How can a nanobody grip a helix that mixes greasy side chains with charges of both signs? This site, on an ArsC/Spx/MgsR family protein from Saccharicrinis aurantiacus, asks for nonpolar cover that leaves no charge stranded.

Target: MKVIFFEKPGCINNTKQKALLAEHNVEVEAKSLLTEQWTKESLRPFFGNLPINKWFNSTAPSIKNGNIKPSDFDEESAIEVMLKEPLLIRRPLMIIDGHRVCGFDHPKVQKLINNIDTSELLVCPQQNNKCD

Starting nanobody: QVQLVESGGGLVQAGGSLRLSCAASGRTFRIDAMGWFRQAPGKERESVAAITWKGGGTHYADSVKGRFTISRDNSKNTVYLQMNSLKPEDTAVYYCAAEVRSESDPDTPEEYWGQGTQVTVSS

In silico complex, binder last:
Amino acid sequence: MKVIFFEKPGCINNTKQKALLAEHNVEVEAKSLLTEQWTKESLRPFFGNLPINKWFNSTAPSIKNGNIKPSDFDEESAIEVMLKEPLLIRRPLMIIDGHRVCGFDHPKVQKLINNIDTSELLVCPQQNNKCD
Amino acid sequence: QVQLVESGGGLVQAGGSLRLSCAASGRTFRIDAMGWFRQAPGKERESVAAITWKGGGTHYADSVKGRFTISRDNSKNTVYLQMNSLKPEDTAVYYCAAEVRSESDPDTPEEYWGQGTQVTVSS
Repeated sequence: MKVIFFEKPGCINNTKQKALLAEHNVEVEAKSLLTEQWTKESLRPFFGNLPINKWFNSTAPSIKNGNIKPSDFDEESAIEVMLKEPLLIRRPLMIIDGHRVCGFDHPKVQKLINNIDTSELLVCPQQNNKCD
Repeated sequence: QVQLVESGGGLVQAGGSLRLSCAASGRTFRIDAMGWFRQAPGKERESVAAITWKGGGTHYADSVKGRFTISRDNSKNTVYLQMNSLKPEDTAVYYCAAEVRSESDPDTPEEYWGQGTQVTVSS
């Protein structure tokens, strides 16, 4: 199975995510989110029905220093500022079987790595004695 | 905080081998992943290889596949990069990086970087 993965090159978190996908036999075609020629039409579908504040990369420098507040934006203005400053876009953006998604926590992404209920499947039977 | 200490760099002739090590130390942290990145003069830093801490999944840059091997020793919080069949274009400063979580804030991943180790491959 092959997916498209829009990343920040040189980011350890995105590199970890590619390694995790490979662990589950997912072939990744990586692209730079920062150099992609985004348009309003090409970017907007990735966000789906997410609230606007969930479109933003909360660790972006402009957000951390207070120059940009996600709560100040509506749909049109959020996309416009992201086209000017791609670091604001929440990562990764992915295309999975033609579906555009935002965030590694998205259910379609989690299904690829068999995260049906990871804490319970990985912890509950073997880790009952950890709570003590 | 977490400190990353790289070792194993140096000067080697083309076709040779080097093994890099990077140990993570500090108080009360859990490693999600570790990896190696490199930066040649005048170039941007690029990913070389990464490994997930629990599952051991790996990712390699296309330019190093089949030549480099990443591995880990979870008991020592250490990641290794075995570099074989080295080429002059592998010359760079190699950085270790880790994504970790503290016990006090397990929902917030933090990124740490080592100071780098020079690898020079002579032709």

Every structure here, and every gain, loss or tie, is computed rather than measured. Numbering is sequential along each chain; residues cited from 10 to 24 are the target's, and higher ones the binder's.

The starting nanobody is the first working design. Its CDR3 and framework Phe37 meet the target around Ile12, while CDR2 follows the helix toward Glu23.

## Design 1

Q: Is predicted binding worse or better with serine in place of Ala50 and glutamine in place of Glu99?

A: Far worse, with no reliable pose. Ala50 in CDR2 rests on Thr15, while Glu99 in CDR3 touches Ile12 and Asn13 and forms a salt bridge with Lys16. Added polarity at 50 or lost charge at 99 could be responsible.

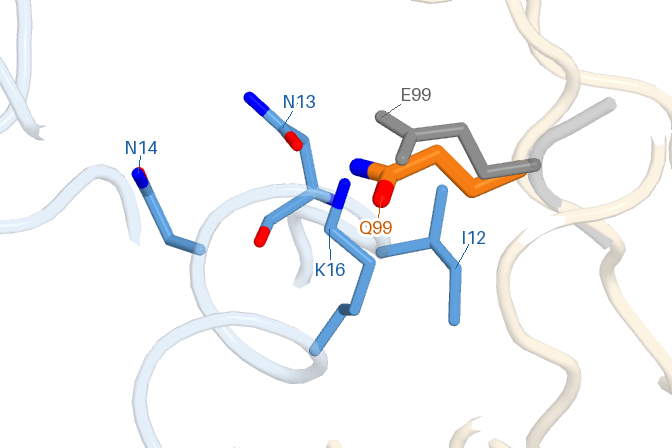
Glutamine (orange) in place of Glu99 (gray), overlaid on the earlier pose, with target Ile12, Asn13, Asn14 and Lys16 (blue). These views use one predicted model apiece and draw its polar contacts as dashes; the text goes by what most predictions agree on, which may be fewer bonds.

## Design 2

Q: Do arginines in place of Gly56 and Gly57, with glutamine in place of Glu99, help or harm predicted binding?

A: They harm it greatly, leaving the pose uncertain. These CDR2 glycines have little target contact, but bulky cations may distort their loop. Glutamine again removes the charge facing Lys16.

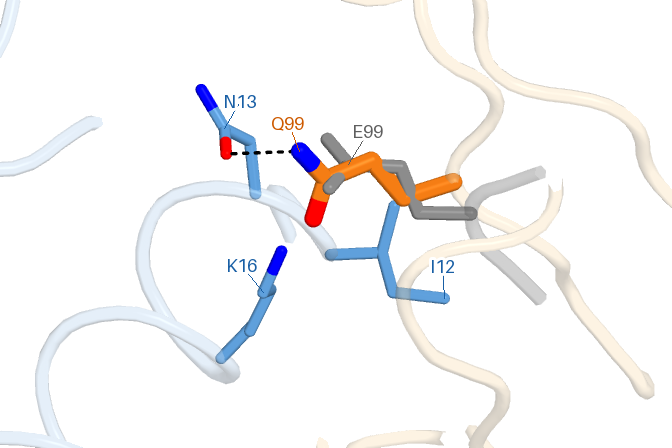
Glutamine in place of Glu99, with target Ile12, Asn13 and Lys16.

## Design 3

Q: Predicted gain, loss or no change from lysine in place of Gly35, proline in place of Gly55 and tyrosine in place of Glu111?

A: A large loss, without a dependable pose. Gly35 in CDR1 grazes Ile12, Gly55 in CDR2 grazes Glu23, and Glu111 in CDR3 lies against Ile12. Crowding around Ile12 or a stiffened CDR2 might explain it.

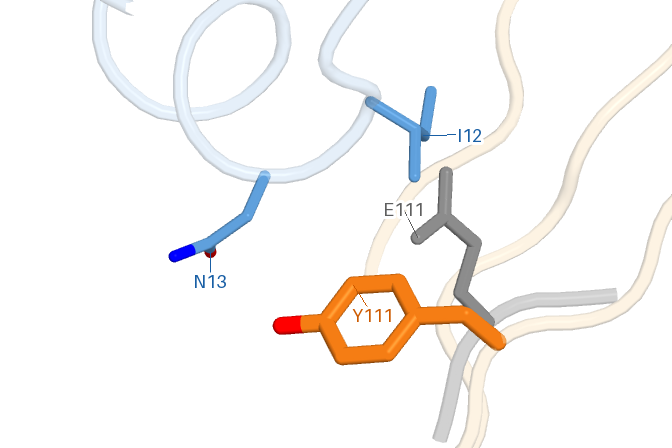
Tyrosine in place of Glu111, overlaid on the earlier pose, with target Ile12 and Asn13.

## Design 4

Q: Is modelled binding worse or better with tyrosine in place of Glu99?

A: Far worse, and no clear pose emerges. Tyrosine cannot form the Lys16 salt bridge, and its rigid ring may fit poorly among Ile12, Asn13 and Lys16.

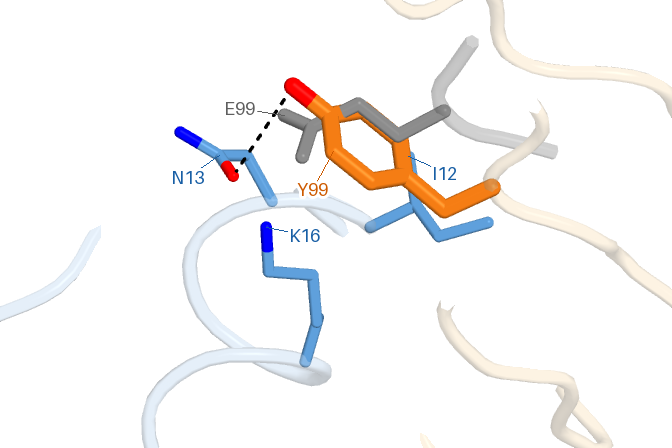
Tyrosine in place of Glu99, with target Ile12, Asn13 and Lys16.

## Design 5

Q: Should we expect help or harm from glutamates in place of Gly35 and Gly57, with valine in place of Thr52?

A: Severe harm, with the pose unresolved. Thr52 in CDR2 touches Ala19 and Leu20 and hydrogen-bonds to Glu23, a bond valine cannot make. The glutamates may also bury charge beside Ile12 and repel Glu23.

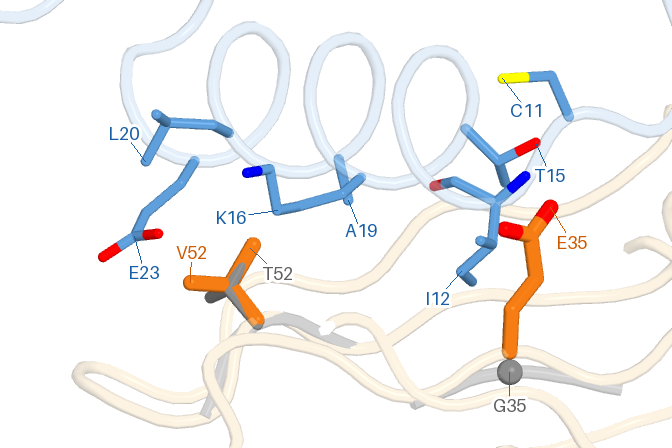
Valine in place of Thr52 and glutamate in place of Gly35, overlaid on the earlier pose, with target Ile12, Ala19, Leu20 and Glu23.

## Design 6

Q: Predicted gain, loss or no change from tryptophan in place of His59 and methionine in place of Glu99?

A: A gain, making this the working design. In CDR2, tryptophan keeps histidine's contacts with Lys18 and Ala19 and adds Thr15. Methionine retains glutamate's neighbours without the salt bridge. The pose shifts, Asp32 pairs with Lys16, Arg101 leaves that like charge, and Ser47 hydrogen-bonds to Thr15. Better nonpolar packing plausibly helps, though neither swap is isolated.

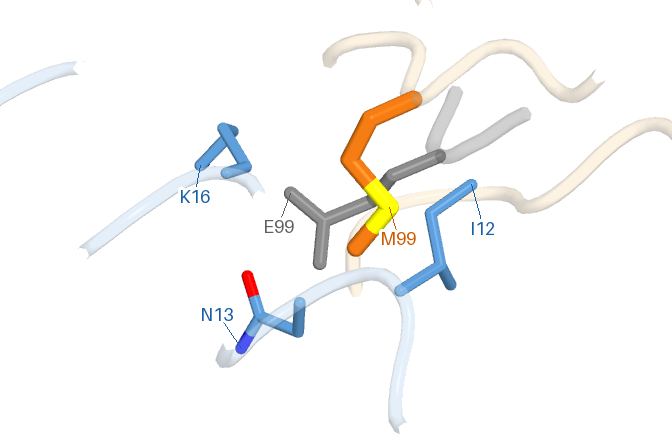
Methionine in place of Glu99, with target Ile12, Asn13 and Lys16.

## Design 7

Q: Is predicted binding worse or better with glutamate in place of Pro109?

A: Far better, and the swap is kept. This CDR3 proline only brushes Asn13, whereas glutamate takes over the Lys16 salt bridge from Asp32. The pose shifts, bringing framework Trp113 onto Ile12. Lys16 seems well served by methionine alongside it and an acid at its tip.

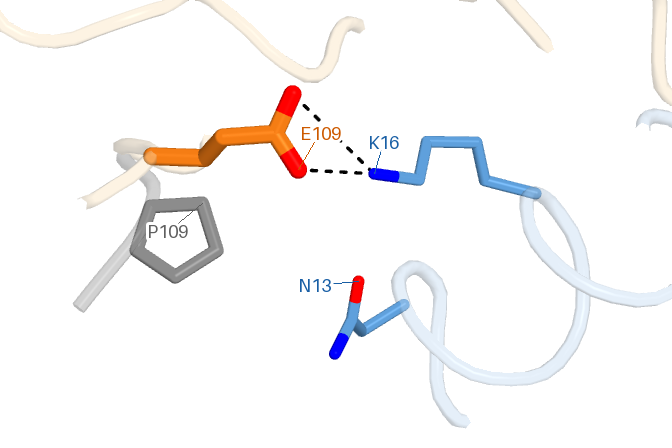
Glutamate in place of Pro109, with target Asn13 and Lys16.

## Design 8

Q: Do glutamate in place of Gly55 and tyrosine in place of Gly57 help or harm modelled binding?

A: They harm it greatly. Glu55 finds no stable partner, perhaps repelled by Glu23. Tyr57 reaches Leu20 and Glu23, but Thr52 loses Ala19 and its Glu23 hydrogen bond, and Met99 leaves Lys16. The new contacts apparently cannot compensate.

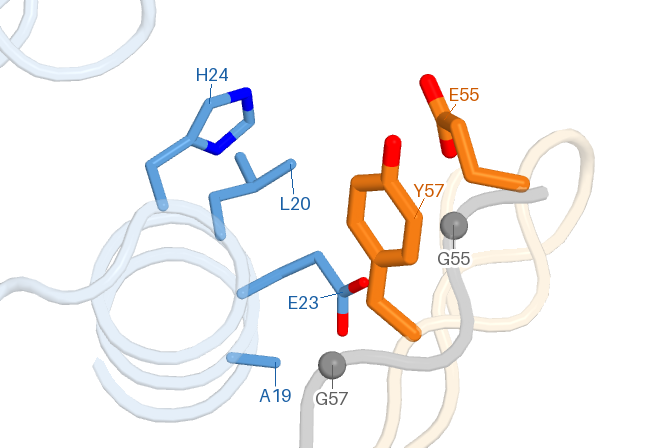
Tyrosine in place of Gly57 and glutamate in place of Gly55, with target Ala19, Leu20, Glu23 and His24.

## Design 9

Q: Predicted gain, loss or no change from isoleucine in place of Ala50, arginine in place of Gly55 and glycine in place of Ser104?

A: A gain, and all three enter the working design. Isoleucine extends alanine's Thr15 contact to Ile12 and Lys16, although Ala97 eases off Ile12. Arginine pairs with Glu23 and touches His24, and the Gly57 backbone now hydrogen-bonds to Glu23. Position 104 in CDR3 has no lasting contact either way. Fuller packing and charge pairing could both contribute.

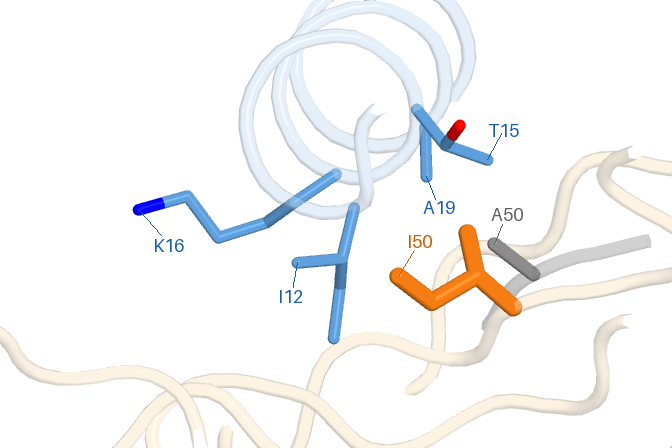
Isoleucine in place of Ala50, with target Ile12, Thr15, Lys16 and Ala19.

## Design 10

Q: Is predicted binding worse or better with serines in place of Gly57 and Ala98?

A: Worse. Ser57 still hydrogen-bonds to Glu23, but Thr52 no longer does, and Met99 slips off Lys16. Position 98 in CDR3 merely skims Ile12 before and after. Even small additions may disturb the fit.

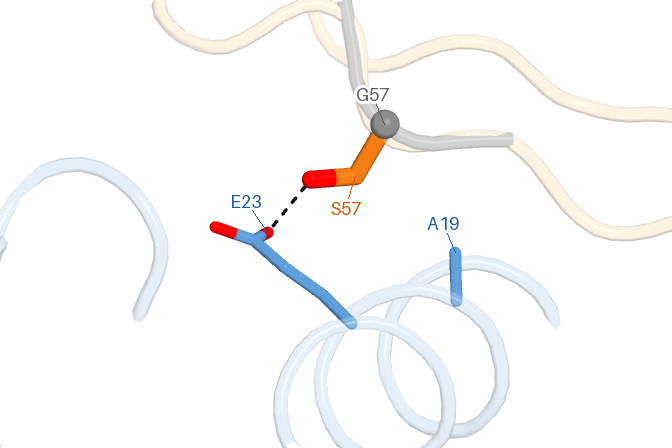
Serine in place of Gly57, with the old binder overlaid on the new pose, beside target Ala19 and Glu23.

## Design 11

Q: Does proline in place of Glu111 help or harm predicted binding?

A: It harms it greatly. Proline still touches Ile12, but the pose shifts and Ile50 loses that residue. The contacts hardly explain so large a drop; proline may constrain CDR3 awkwardly.

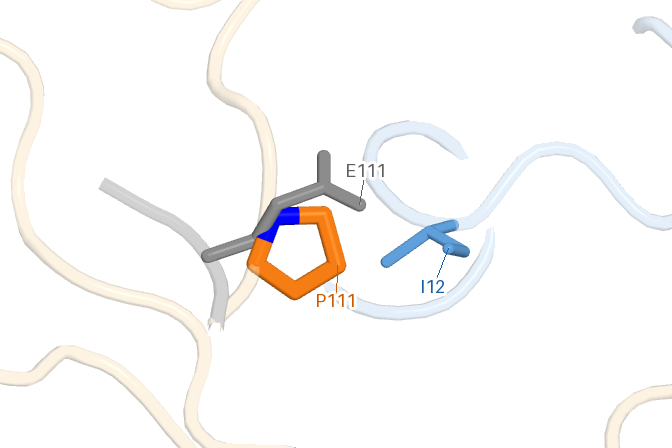
Proline in place of Glu111, with the old binder overlaid on the new pose, beside target Ile12.

## Design 12

Q: Predicted gain, loss or no change from leucine in place of Arg55?

A: Essentially no change, so arginine stays. Leucine still leans on Glu23, without the salt bridge or His24 contact, and Ile50 loses Ile12. That salt bridge therefore seems dispensable.

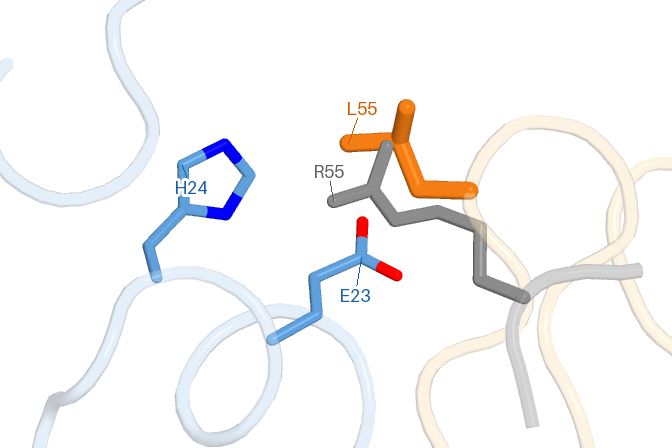
Leucine in place of Arg55, with target Glu23 and His24.

## Design 13

Q: Is modelled binding worse or better with arginine in place of Ile50 and lysine in place of Gly57?

A: Far worse, with no trustworthy pose. Arginine probably forces positive charge against Lys16 where isoleucine fits, and lysine may upset the backbone bond from position 57 to Glu23.

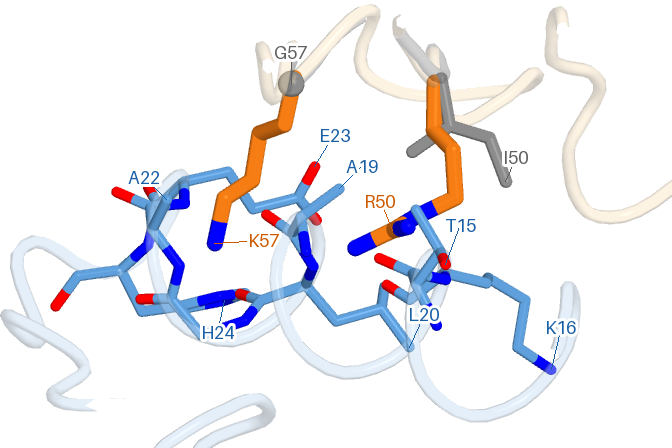
Arginine in place of Ile50 and lysine in place of Gly57, overlaid on the earlier pose, with target Thr15, Lys16, Ala19 and Glu23.

## Design 14

Q: Should we expect help or harm from tyrosine in place of Arg55, glutamate in place of Trp59 and isoleucine in place of Ala97?

A: Severe harm, with the pose in doubt. The swaps remove the cation at Glu23 and the broad ring over Thr15, Lys18 and Ala19, and may crowd Ile12 from CDR3. Their shares cannot be separated.

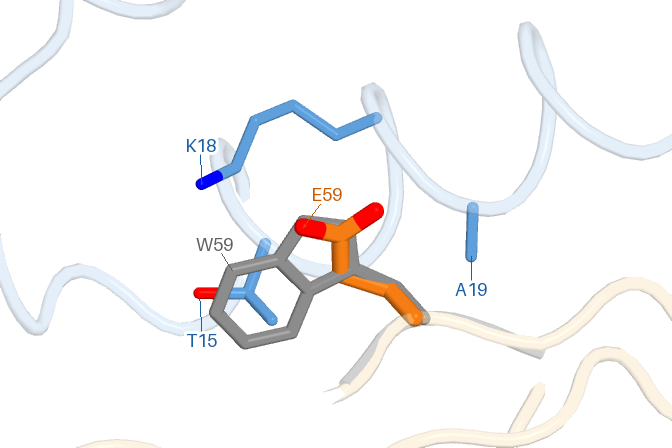
Glutamate in place of Trp59, with target Thr15, Lys18 and Ala19.

## Design 15

Q: Predicted gain, loss or no change from alanine in place of Ile50, threonine in place of Arg55 and histidine in place of Trp59?

A: A large loss. Alanine keeps only Thr15, histidine gives up Thr15, and threonine trades the Glu23 salt bridge for a hydrogen bond. The pose shifts, and Ser47 and Gly57 lose their hydrogen bonds. Since leucine is tolerated at 55, thinner packing at 50 and 59 is the likelier cause.

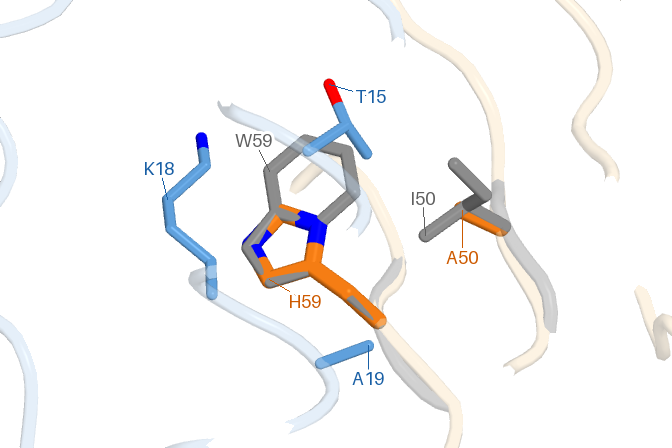
Histidine in place of Trp59 and alanine in place of Ile50, with the old binder overlaid on the new pose, beside target Thr15, Lys18 and Ala19.

## Design 16

Q: Is predicted binding worse or better with glycine in place of Glu109?

A: Worse. Glycine loses hold of Lys16, while Phe37 leaves Thr15 and Ile50 leaves Ile12. Asp32 pairs with Lys16 again, but seems an incomplete substitute.

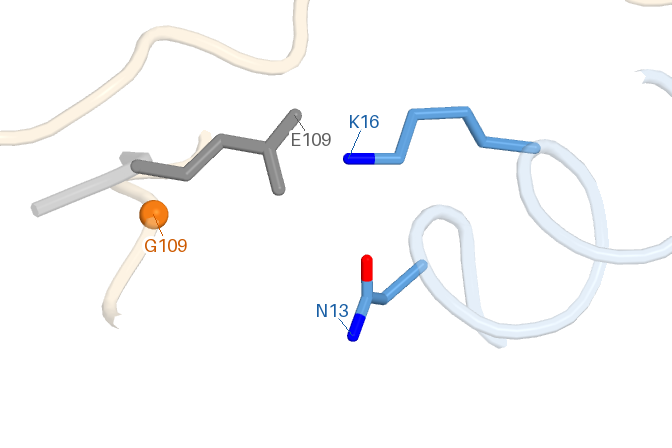
Glycine in place of Glu109, with target Asn13 and Lys16.

## Design 17

Q: Do isoleucine in place of Gly56, glycine in place of Thr58 and arginine in place of Glu111 help or harm predicted binding?

A: They harm it greatly, and no convincing pose remains. Gly56 has no steady partner and Thr58 only skirts Ala19 and Ala22, so CDR2 shape may matter. Arginine also reverses the charge beside Ile12.

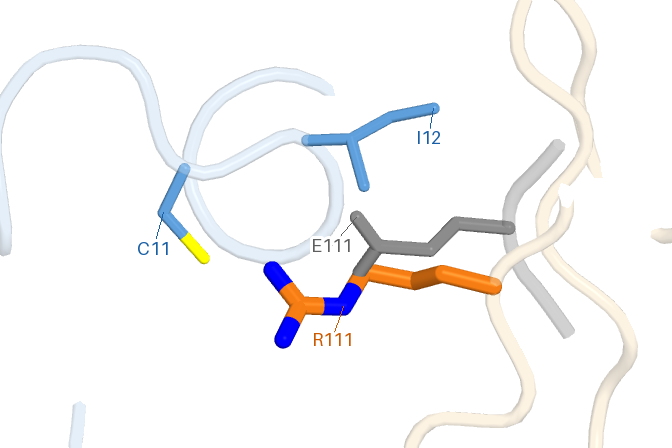
Arginine in place of Glu111, with target Cys11 and Ile12.

## What the target wants

The best is design 9, predicted to bind far better than the start, with a confidently modelled interface. It carries Ile50, Arg55, Trp59, Met99, Gly104 and Glu109.

Final nanobody: QVQLVESGGGLVQAGGSLRLSCAASGRTFRIDAMGWFRQAPGKERESVAIITWKRGGTWYADSVKGRFTISRDNSKNTVYLQMNSLKPEDTAVYYCAAMVRSEGDPDTEEEYWGQGTQVTVSS

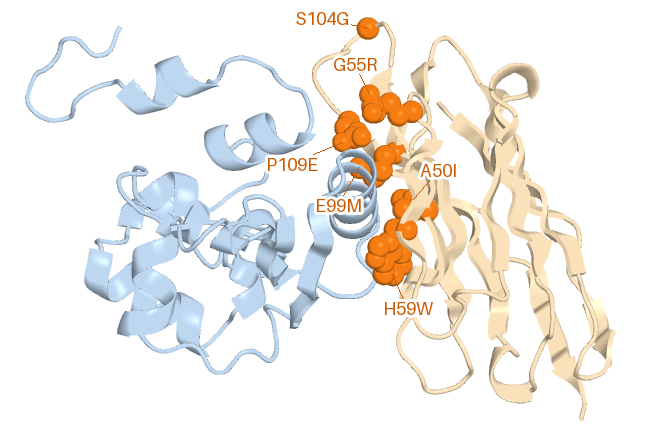
The final complex, with the target pale blue, the binder pale orange and changed side chains as orange spheres.

The predictions favor substantial nonpolar side chains along the helix: Ile50 and Met99 against the target's Ile12 and Lys16, and Trp59 across Thr15, Lys18 and Ala19, although each arrives with other swaps. Phe37, Glu111 and Trp113 complete the cover of Ile12. The clearest single preference is glutamate at 109, facing Lys16. Hydrogen bonds run from Ser47 to Thr15, and from Thr52 and the Gly57 backbone to Glu23, while position 55 accepts arginine or leucine.

The predictions disfavor proline at 111 and, in the starting design, tyrosine at 99. On weaker evidence from combined swaps, they also discourage charge at 35 or 50, acid near Glu23, and replacing Gly56 or Gly57.